# Side-chain substitutions in an antibody Fv against a DUF211 protein

The target was a DUF211 domain-containing protein from Thermoprotei.

Target sequence: MGIKKIVLDVLKMLKGPTIIDVARRLLEIDGIKSVNIKVNEIDVETLTLTITIEGTDIDFNTIKNVIEDLGGVIHSVDEVTATKE

Starting Fv, numbered sequentially along each chain: VH: QVQLQESGPGLVKPSETLSLTCTVSGGSIGSRNSYWGWIRQPPGKGLEWIGSIRYRGTTSYNPSLKSRVTISVDTSKNQFSLKMNSMTAADTAVYYCARLSPILKRAGGPTIIYFFLYWGQGTLVTVSS VL: QSALTQPPSVSGAPGQRVAISCTGSSAYIGDDTSVHWYQQLPRTAPKLLIYGNNKQASGVPDRFSGSQSGTSASLVITGLQPEDEADYFCQSQDDDTGTPVFGTGTKVTVL

A model of the two together, with the target as the first chain:
């Protein structure tokens, strides 16, 4: 019951935590089962990322806060899958 | 390395529509962080931002020009374009296309700041009878 | 006036230091903004020199530096060279709307 999958377009600073750190921190969130991070492009000071998160009752606000704490910002929510079951 | 080249007519009659195209090489216009802009410079004067477009078609326009400007992207041709209606003598300028690049700044919360990383060589557009 | 104001011209002899100011309201120069600088050689397109207040673009000589304090930003050229004779523009954005704005421009003359 709830959000099972979310796909995010994320802009992240080059400096600071790595995408490995981001994946590990996101996996610590209750209800998240898997995290996939794809680097789409490297710019002068930033990375663009596609972050795919799967789980059973994903809390978007918790994800947003983790990403922002690690030096990122969510550009858009590109995909959401929600189920009753 | 990304390169940009403007193309279009050098002369436009008053009240007519300017149509310019920017061809991007050395990179894909359809990448996720693609942010592309138009800037103009009247002869001997300063620079004025016209508008920008993201690869998904989201546009942002200078409020003073918004009513007569349209920017679009054609990913199949690796191009983005500027249309400006109702041209007057005051619109005579060198028109530049450019690629914008972001920085994140954290003063109270995340803010995206853009600068103009790569510029085309410019094309002069004269508005004259 | 929401514009970024620069002196119309500055000059110096080869080897000297020149500074170009860029001033605006807190909406354009402050904690939520960054100032960028462009060099425009005669009859050429602008070229990025400094971004994010004080970071040099790739290939820019060390003699170019930038800073920001309060509602003012500065581009400094040390060891002035004849090839530095150009127009220089600052750029920021409105801290609320994100609208990019350019400064009025400064002509640097090398004596």
């Amino acid at each position: 019951m709830g959000i099972k999958k979310i796909v995010l377009d994320v802009l992240k600073m080059l400096k600071g935590p790595t995408i490995i750190d981001v994946a590990r921190r996101l996996l610590e969130i209750d209800g998240i089962k898997s995290v996939n991070i794809k680097v789409n492009e490297i710019d002068v000071e930033t990375l663009t990322l596609t972050i795919t998160i799967e789980g059973t009752d994903i809390d978007f606000n918790t994800i947003k806060n983790v990403i922002e704490d690690l030096g990122g910002v969510i550009h858009s929510v590109d995909e959401v899958t929600a189920t009753k079951e | 390395q990304v390169q940009l080249q403007e193309s279009g007519p050098g002369l436009v009659k008053p009240s007519e529509t300017l149509s310019l195209t920017c061809t991007v090489s050395g990179g894909s216009i359809g990448s996720r962080n693609s942010y592309w802009g138009w800037i103009r410079q009247p002869p001997g004067k300063g620079l004025e931002w016209i508008g920008s477009i993201r690869y998904r078609g989201t546009t942002s326009y200078n409020p003073s020009l918004k009513s007569r400007v349209t920017i679009s992207v054609d990913t199949s041709k690796n191009q983005f374009s500027l249309k400006m209606n109702s041209m007057t003598a005051a619109d005579t300028a060198v028109y530049y296309c450019a690629r914008l690049s972001p920085i994140l700044k954290r003063a109270g919360g995340p803010t995206i700041i853009y600068f103009f990383l790569y510029w085309g060589q410019g094309t002069l557009v004269t508005v004259s009878s | 006036q929401s514009a970024l104001t620069q002196p119309p011209s500055v000059s110096g002899a080869p080897g000297q230091r020149v500074a170009i100011s860029c001033t605006g309201s807190s909406a354009y120069i402050g904690d939520d903004t960054s100032v960028h600088w462009y060099q425009q050689l005669p009859r050429t397109a602008p070229k990025l020199l400094i971004y994010g207040n004080n970071k040099q673009a790739s290939g820019v000589p060390d003699r170019f530096s930038g800073s920001q304090s309060g509602t003012s930003a500065s581009l400094v050229i040390t060891g002035l060279q004849p090839e530095d004779e150009a127009d220089y523009f600052c750029q920021s954005q409105d801290d609320d709307t994100g609208t990019p704005v350019f400064g009025t421009g400064t002509k640097v003359t090398v004596l």

All structures and outcomes described here were predicted by computation, and none was measured in an experiment.

## 1. Light p.Asp32Glu

The predicted affinity of the light p.Asp32Glu mutant stayed about level with that of the incumbent, the best design so far and at this point the starting Fv. Neither aspartate nor the longer glutamate made steady contact with the target from this CDR-L1 position. The substitution was not kept.

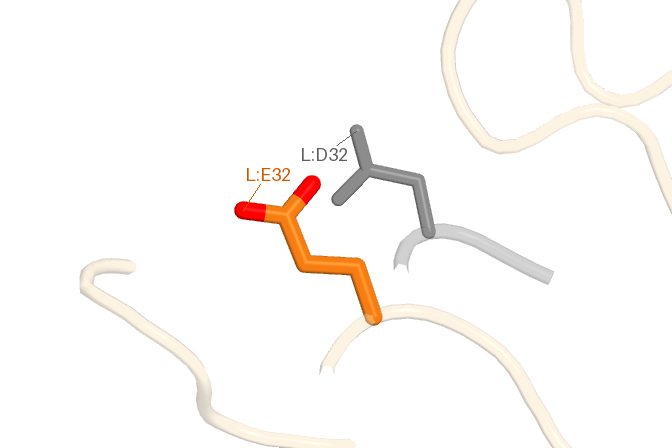
Light p.Asp32Glu, with the old side chain gray and the new one orange; target residues, blue in close-ups, were too distant to draw here. Dashes in these pictures mark polar contacts in a single prediction; the text counts only contacts that most of the models share.

## 2. Heavy p.Leu117Ile/light p.Tyr51Arg

The heavy p.Leu117Ile/light p.Tyr51Arg mutant was expected to bind more weakly than the incumbent. In CDR-H3, heavy Leu117 had rested against target Val44, which isoleucine only grazed. Light Tyr51, a framework residue, had covered target Val44 and Glu45 and hydrogen-bonded to the latter. Arginine kept the valine contact and formed a salt bridge with the glutamate. Poorer packing around this target loop may have outweighed the new charge pair, and both substitutions were dropped.

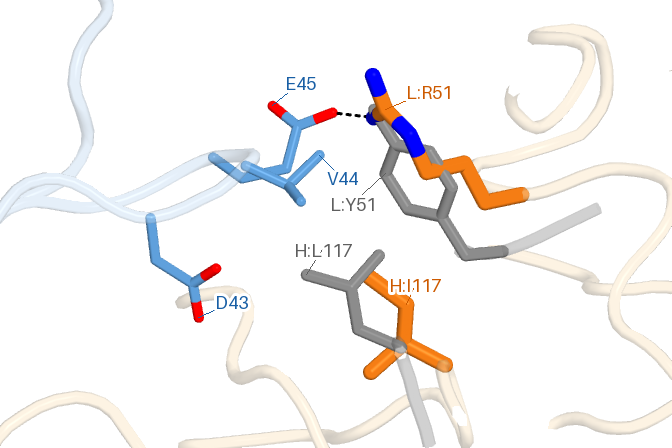
Heavy p.Leu117Ile/light p.Tyr51Arg beside target Asp43, Val44 and Glu45.

## 3. Heavy p.Pro102Tyr/light p.Lys55Tyr

Heavy p.Pro102Tyr/light p.Lys55Tyr seemed to hurt predicted binding badly. Tyrosine preserved the contact of heavy Pro102 with target Leu11 and added target Thr46, while in CDR-L2 the contact of light Lys55 with target Glu45 disappeared. Proline may have helped shape CDR-H3, and lysine suited its acidic neighbor, but their contributions could not be separated. The incumbent stood.

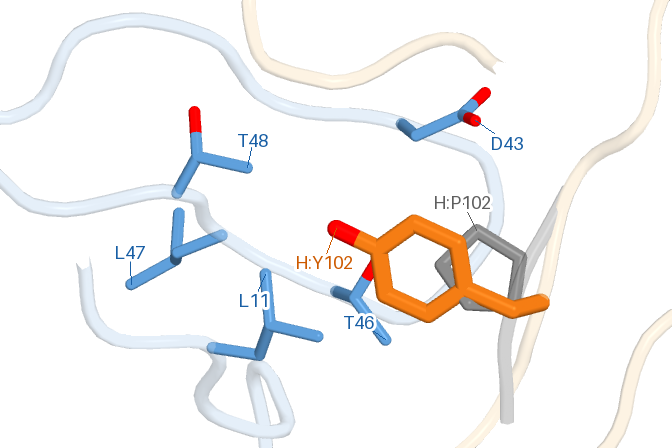
Heavy p.Pro102Tyr with target Leu11, Asp43, Thr46 and Thr48.

## 4. Heavy p.Leu104Asp/light p.Lys55Tyr

For heavy p.Leu104Asp/light p.Lys55Tyr, the computed result was a large loss of binding relative to the incumbent. The mutant could not be placed reliably on the target, so its contacts were unknown. Heavy Leu104 in CDR-H3 had lain against target Leu11, Lys12 and Met13, a largely nonpolar patch where a carboxylate would probably be costly to bury. The light substitution could also have contributed, and neither was kept.

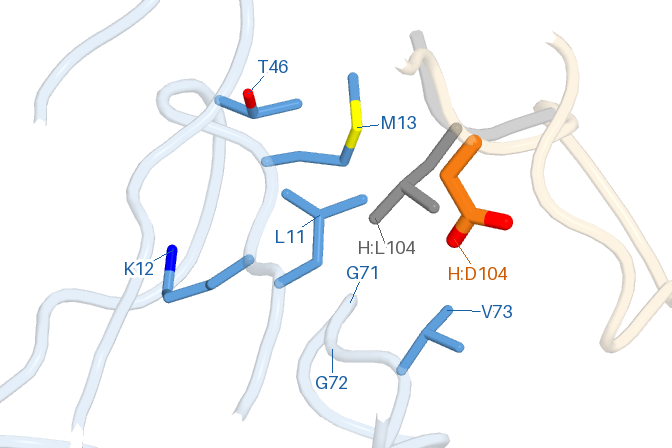
Heavy p.Leu104Asp with target Leu11, Lys12, Met13 and Val73.

## 5. Heavy p.Arg99Ile/p.Tyr114Trp

Placed in the incumbent, heavy p.Arg99Ile/p.Tyr114Trp appeared unfavorable to modelled binding. Heavy Arg99 had formed salt bridges with target Glu41 and Asp43, whereas isoleucine found no lasting partner. Tryptophan lay more fully against target His75 than heavy Tyr114 had, but this apparently did not repay the lost charge pairs, which included one between heavy Arg32 and target Asp78. Both CDR-H3 substitutions were discarded.

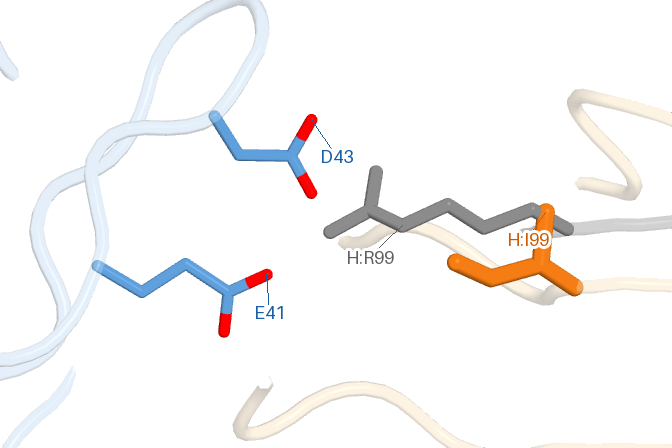
Heavy p.Arg99Ile with target Glu41 and Asp43.

## 6. Heavy p.Ser101Gln/p.Tyr114Leu

Set against the incumbent, the heavy p.Ser101Gln/p.Tyr114Leu mutant was a weaker predicted binder. Glutamine lost the hydrogen bond from heavy Ser101 to target Asp43, and leucine lost the tyrosine's faint contact with target His75. Heavy Ile103, Phe115 and Leu117 also let go of the target loop bearing Val44 and Glu45, suggesting that CDR-H3 had shifted. The incumbent remained.

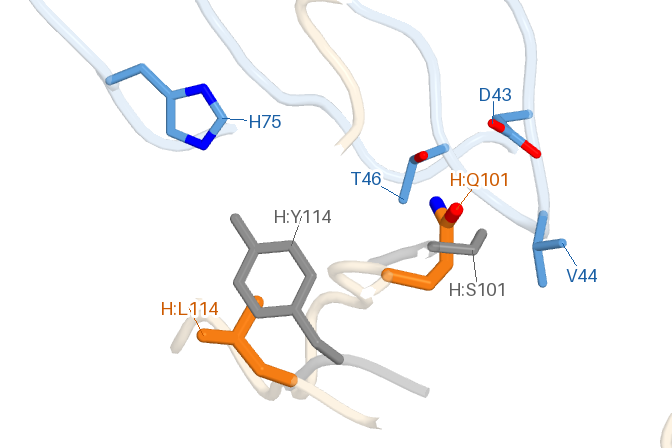
Heavy p.Ser101Gln/p.Tyr114Leu with target Asp43, Val44, Thr46 and His75.

## 7. Heavy p.Ser34Val

The computed affinity of the heavy p.Ser34Val mutant sank below the incumbent's. This CDR-H1 serine had no steady target contact, and valine merely brushed target Asp43, while heavy Asn33 gained a contact with target Leu11. These contacts did not explain the loss. Serine was retained.

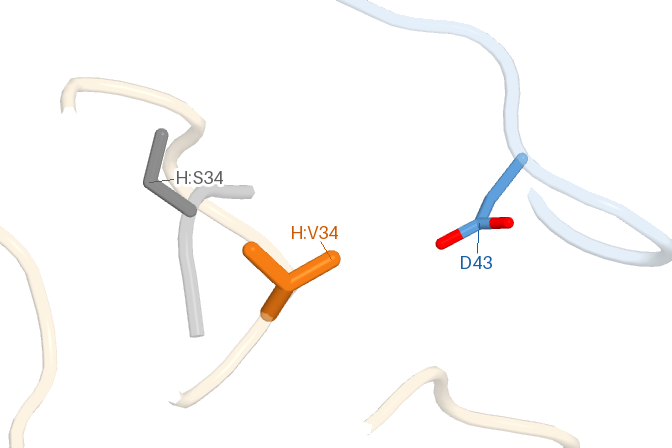
Heavy p.Ser34Val near target Asp43.

## 8. Heavy p.Arg54Asp/p.Arg56Lys

The heavy p.Arg54Asp/p.Arg56Lys mutant was expected to bind about as tightly as the incumbent. In CDR-H2, heavy Arg54 had paired with target Asp9, and heavy Arg56 with target Asp78. The new aspartate kept only a hydrogen bond to target His75, but the lysine bridged both target acids, and heavy Tyr55 gained a hydrogen bond to target Asp9. One well-placed positive charge seemed able to cover for two. With no gain, the incumbent stayed.

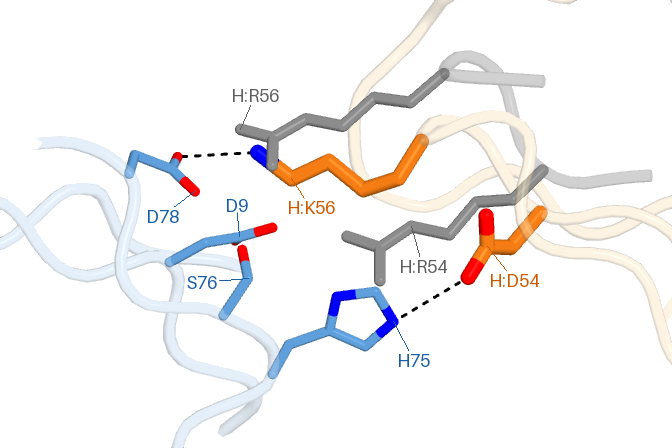
Heavy p.Arg54Asp/p.Arg56Lys with target Asp9, His75, Ser76 and Asp78.

## 9. Heavy p.Phe115Thr/p.Leu117Tyr

Heavy p.Phe115Thr/p.Leu117Tyr seemed to harm predicted binding. Both original CDR-H3 side chains had pressed against target Val44. Tyrosine still did, joined by heavy Tyr118, but the small threonine no longer held that contact. Farther away, heavy Arg54 lost its salt bridge to target Asp9. Removing the phenyl ring was a plausible cause, though it was not tested alone, and the pair was dropped.

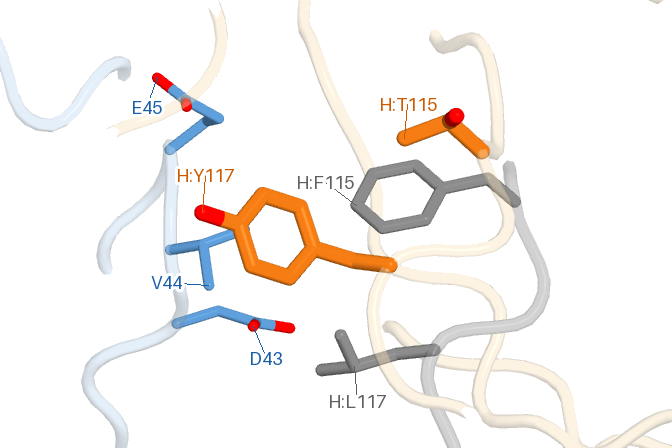
Heavy p.Phe115Thr/p.Leu117Tyr beside target Asp43, Val44 and Glu45.

## 10. Heavy p.Tyr114Arg/p.Phe115Val

When binding was modelled for heavy p.Tyr114Arg/p.Phe115Val, the result was a large loss relative to the incumbent. Arginine, like the tyrosine before it, only skimmed target His75. Valine gave up the contact of heavy Phe115 with target Val44, and the salt bridge from heavy Arg54 to target Asp9 again vanished. A smaller side chain had now twice failed to replace the ring, each time alongside another substitution. The incumbent was unchanged.

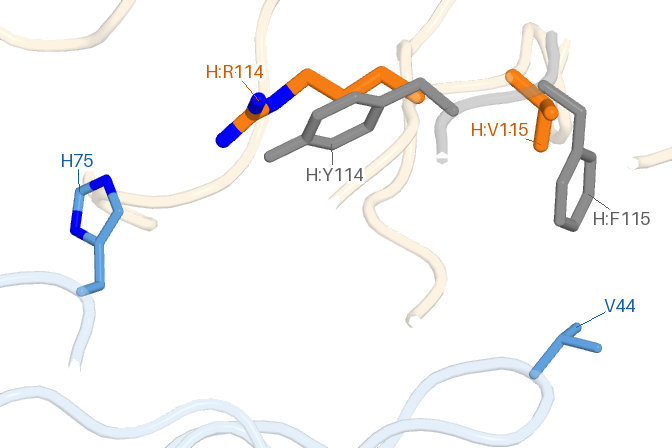
Heavy p.Tyr114Arg/p.Phe115Val with target Val44 and His75.

## 11. Heavy p.Ser101Tyr/p.Pro110Ala

In the incumbent, heavy p.Ser101Tyr/p.Pro110Ala appeared highly unfavorable to predicted binding. No trustworthy arrangement of the complex emerged. Previously, heavy Ser101 had hydrogen-bonded to target Asp43, and heavy Pro110, also in CDR-H3, had leaned on target Glu68 and Val73. Tyrosine may have crowded the first site, or alanine underfilled the second. Neither was carried forward.

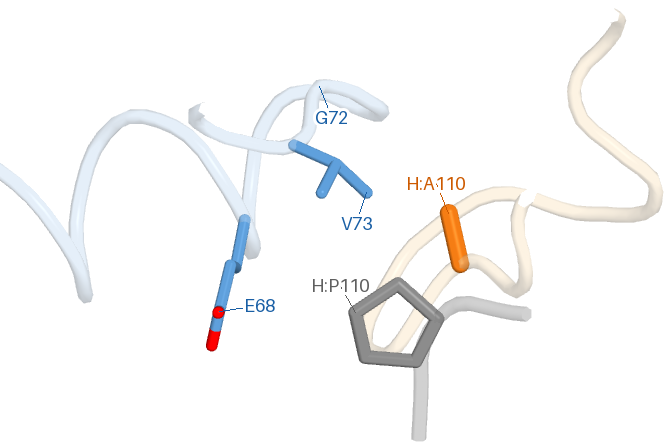
Heavy p.Pro110Ala with target Glu68, Gly72 and Val73.

## 12. Heavy p.Ile103Tyr

The heavy p.Ile103Tyr mutant was computed to be a weaker binder than the incumbent. Both side chains lay against target Glu45 from CDR-H3. Elsewhere, heavy Leu104 gained target Thr46 and heavy Arg32 lost target Asn40, an exchange that offered no clear explanation. Isoleucine stayed.

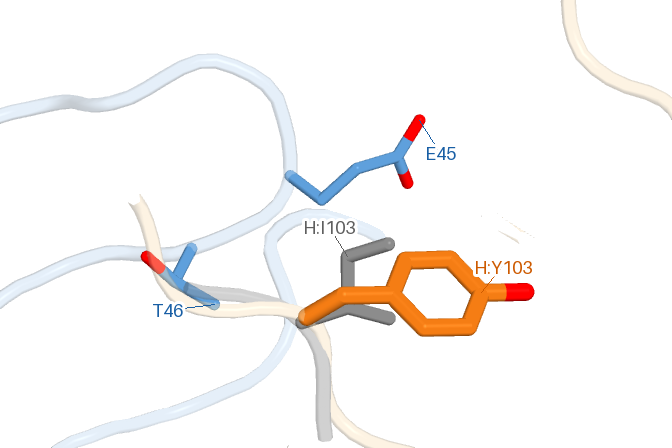
Heavy p.Ile103Tyr beside target Glu45 and Thr46.

## 13. Heavy p.Arg54Tyr/p.Leu117Arg

The predicted affinity of the heavy p.Arg54Tyr/p.Leu117Arg mutant fell far below the incumbent's. Tyrosine still touched target His75 but lost the hydrogen bond to it and the salt bridge to target Asp9. Unlike in mutant 8, no neighbor took over that bridge. Heavy Arg117 kept target Val44 and paired with target Asp43, but heavy Arg99 lost that same partner, so the added charge seemed only to displace an existing one. Both substitutions were rejected.

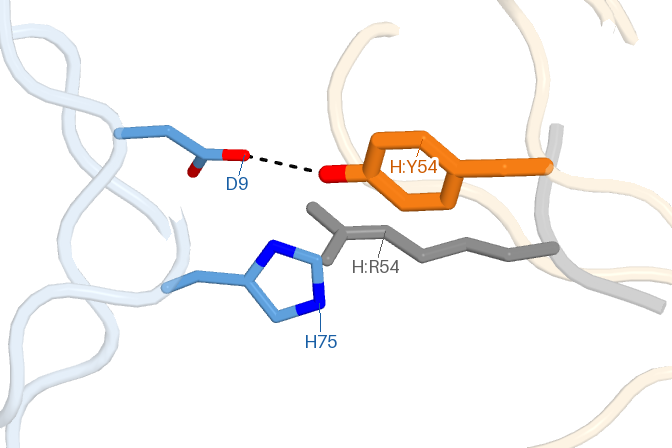
Heavy p.Arg54Tyr with target Asp9 and His75.

## 14. Heavy p.Ser31Thr/p.Arg106Tyr

The heavy p.Ser31Thr/p.Arg106Tyr mutant was expected to bind more tightly than the incumbent. In CDR-H1, threonine kept serine's hydrogen bond to target Glu41 and, being one methyl group larger, also packed against it. Heavy Ser34 gained a hydrogen bond to the same glutamate.

In CDR-H3, heavy Arg106 had touched target Met13 and bonded to the backbone of target Glu68, whereas tyrosine made no stable contact. This pointed to threonine as the helpful change, although no mutant isolated it. The double mutant became the incumbent.

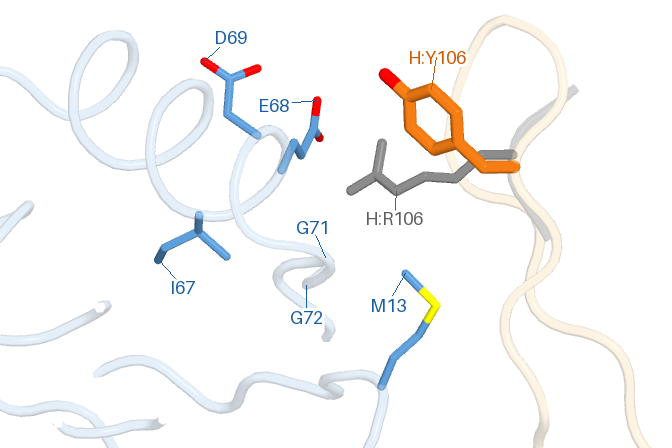
Heavy p.Arg106Tyr with target Met13, Glu68 and Asp69.

## 15. Heavy p.Ser101Asn/p.Ile112Phe

Heavy p.Ser101Asn/p.Ile112Phe seemed to hurt computed binding severely, and the mutant's position on the target was too uncertain to assign contacts. Heavy Ile112 in CDR-H3 had sat against target Leu11 and Val73, where a rigid ring might not have fitted. This was also the third losing pair to enlarge heavy Ser101, hinting at limited room beside target Asp43. Mutant 14 remained the incumbent.

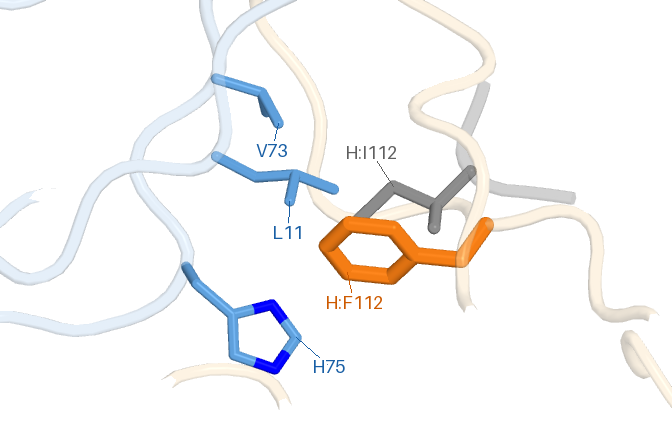
Heavy p.Ile112Phe, laid onto the earlier design's pose, with target Leu11, Val73 and His75.

## 16. Heavy p.Tyr106Arg/p.Pro110Leu

For heavy p.Tyr106Arg/p.Pro110Leu, the predicted result was a gain in binding over the incumbent. The restored arginine hydrogen-bonded to the backbone of target Glu68 and Asp69, near the end of a helix, where exposed carbonyls tend to welcome a positive donor. Leucine kept proline's contacts with target Glu68 and Val73 and extended over target Gly71 and Gly72, whose lack of side chains allows close approach.

Either substitution or both could have helped, despite the loss of two CDR-H1 hydrogen bonds. Both joined heavy Thr31 in the new incumbent.

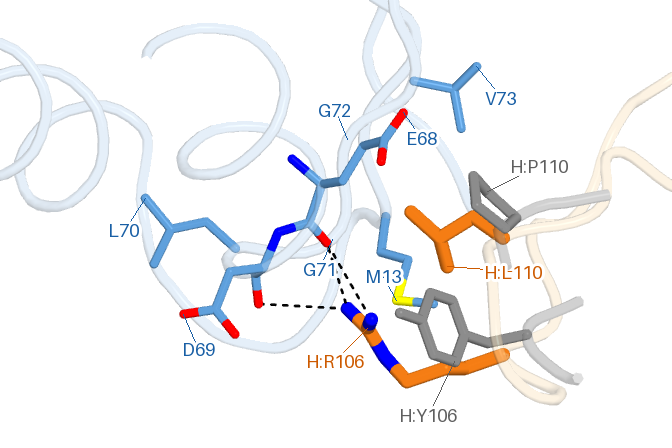
Heavy p.Tyr106Arg/p.Pro110Leu with target Glu68, Asp69, Gly71, Gly72 and Val73.

## 17. Heavy p.Ile112Glu

Placed in the incumbent, heavy p.Ile112Glu appeared favorable to predicted binding. Isoleucine had touched target Leu11 and Val73. Glutamate kept the first contact and traded the second for packing and a hydrogen bond with target His75, while heavy Asn33 lost a hydrogen bond to target Thr48. Glutamate's methylene groups probably suited the leucine and its carboxylate the histidine. The gain belonged to this substitution alone, and it was kept.

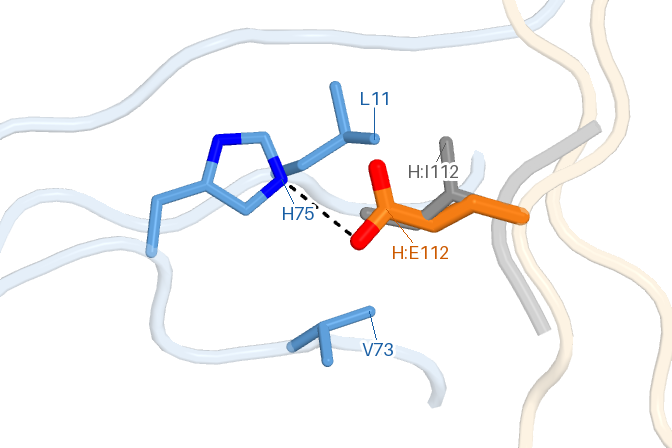
Heavy p.Ile112Glu with target Leu11, Val73 and His75.

## The resulting design and what the predictions favored

Mutant 17 was the best design overall and was predicted to bind far better than the starting Fv. It carried heavy p.Ser31Thr/p.Pro110Leu/p.Ile112Glu, and its interface was modelled with confidence.

Final sequence: VH: QVQLQESGPGLVKPSETLSLTCTVSGGSIGTRNSYWGWIRQPPGKGLEWIGSIRYRGTTSYNPSLKSRVTISVDTSKNQFSLKMNSMTAADTAVYYCARLSPILKRAGGLTEIYFFLYWGQGTLVTVSS VL: QSALTQPPSVSGAPGQRVAISCTGSSAYIGDDTSVHWYQQLPRTAPKLLIYGNNKQASGVPDRFSGSQSGTSASLVITGLQPEDEADYFCQSQDDDTGTPVFGTGTKVTVL

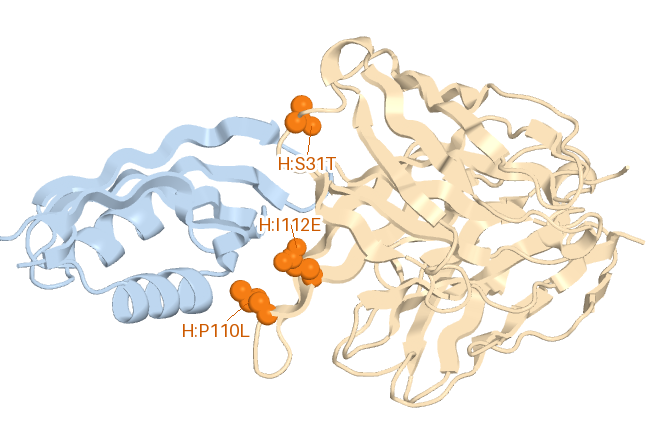
The final complex, with the target pale blue, the binder pale orange and side chains that differ from the start as orange spheres.

The predictions favored an interface carried mainly by CDR-H3, with nonpolar side chains on two patches. On the first, heavy Pro102 and Leu104 covered target Leu11 and its neighbors, while heavy Leu110 reached across target Gly71, Gly72 and Val73. On the second, heavy Phe115, heavy Leu117 and light Tyr51 surrounded target Val44, with heavy Ile103 against target Glu45.

Around these patches, the favored design met the target's acids with positive charges: heavy Arg32 and Arg56 at target Asp78, heavy Arg99 at target Asp43, and light Lys55 at target Glu45. Small hydroxyl-bearing residues, heavy Thr31 and Ser101, bonded to target Glu41 and Asp43 respectively, and heavy Arg106 engaged the helix backbone. Even on this acidic surface, glutamate was preferred to isoleucine at heavy position 112, where it could reach target His75.

The predictions disfavored valine at heavy position 34 and tyrosine at heavy position 103, each tested alone. With less certainty, because the substitutions came in pairs, they also argued against enlarging heavy Ser101, shrinking heavy Phe115, putting an acid in place of heavy Leu104, or removing a salt bridge that no neighbor could take over.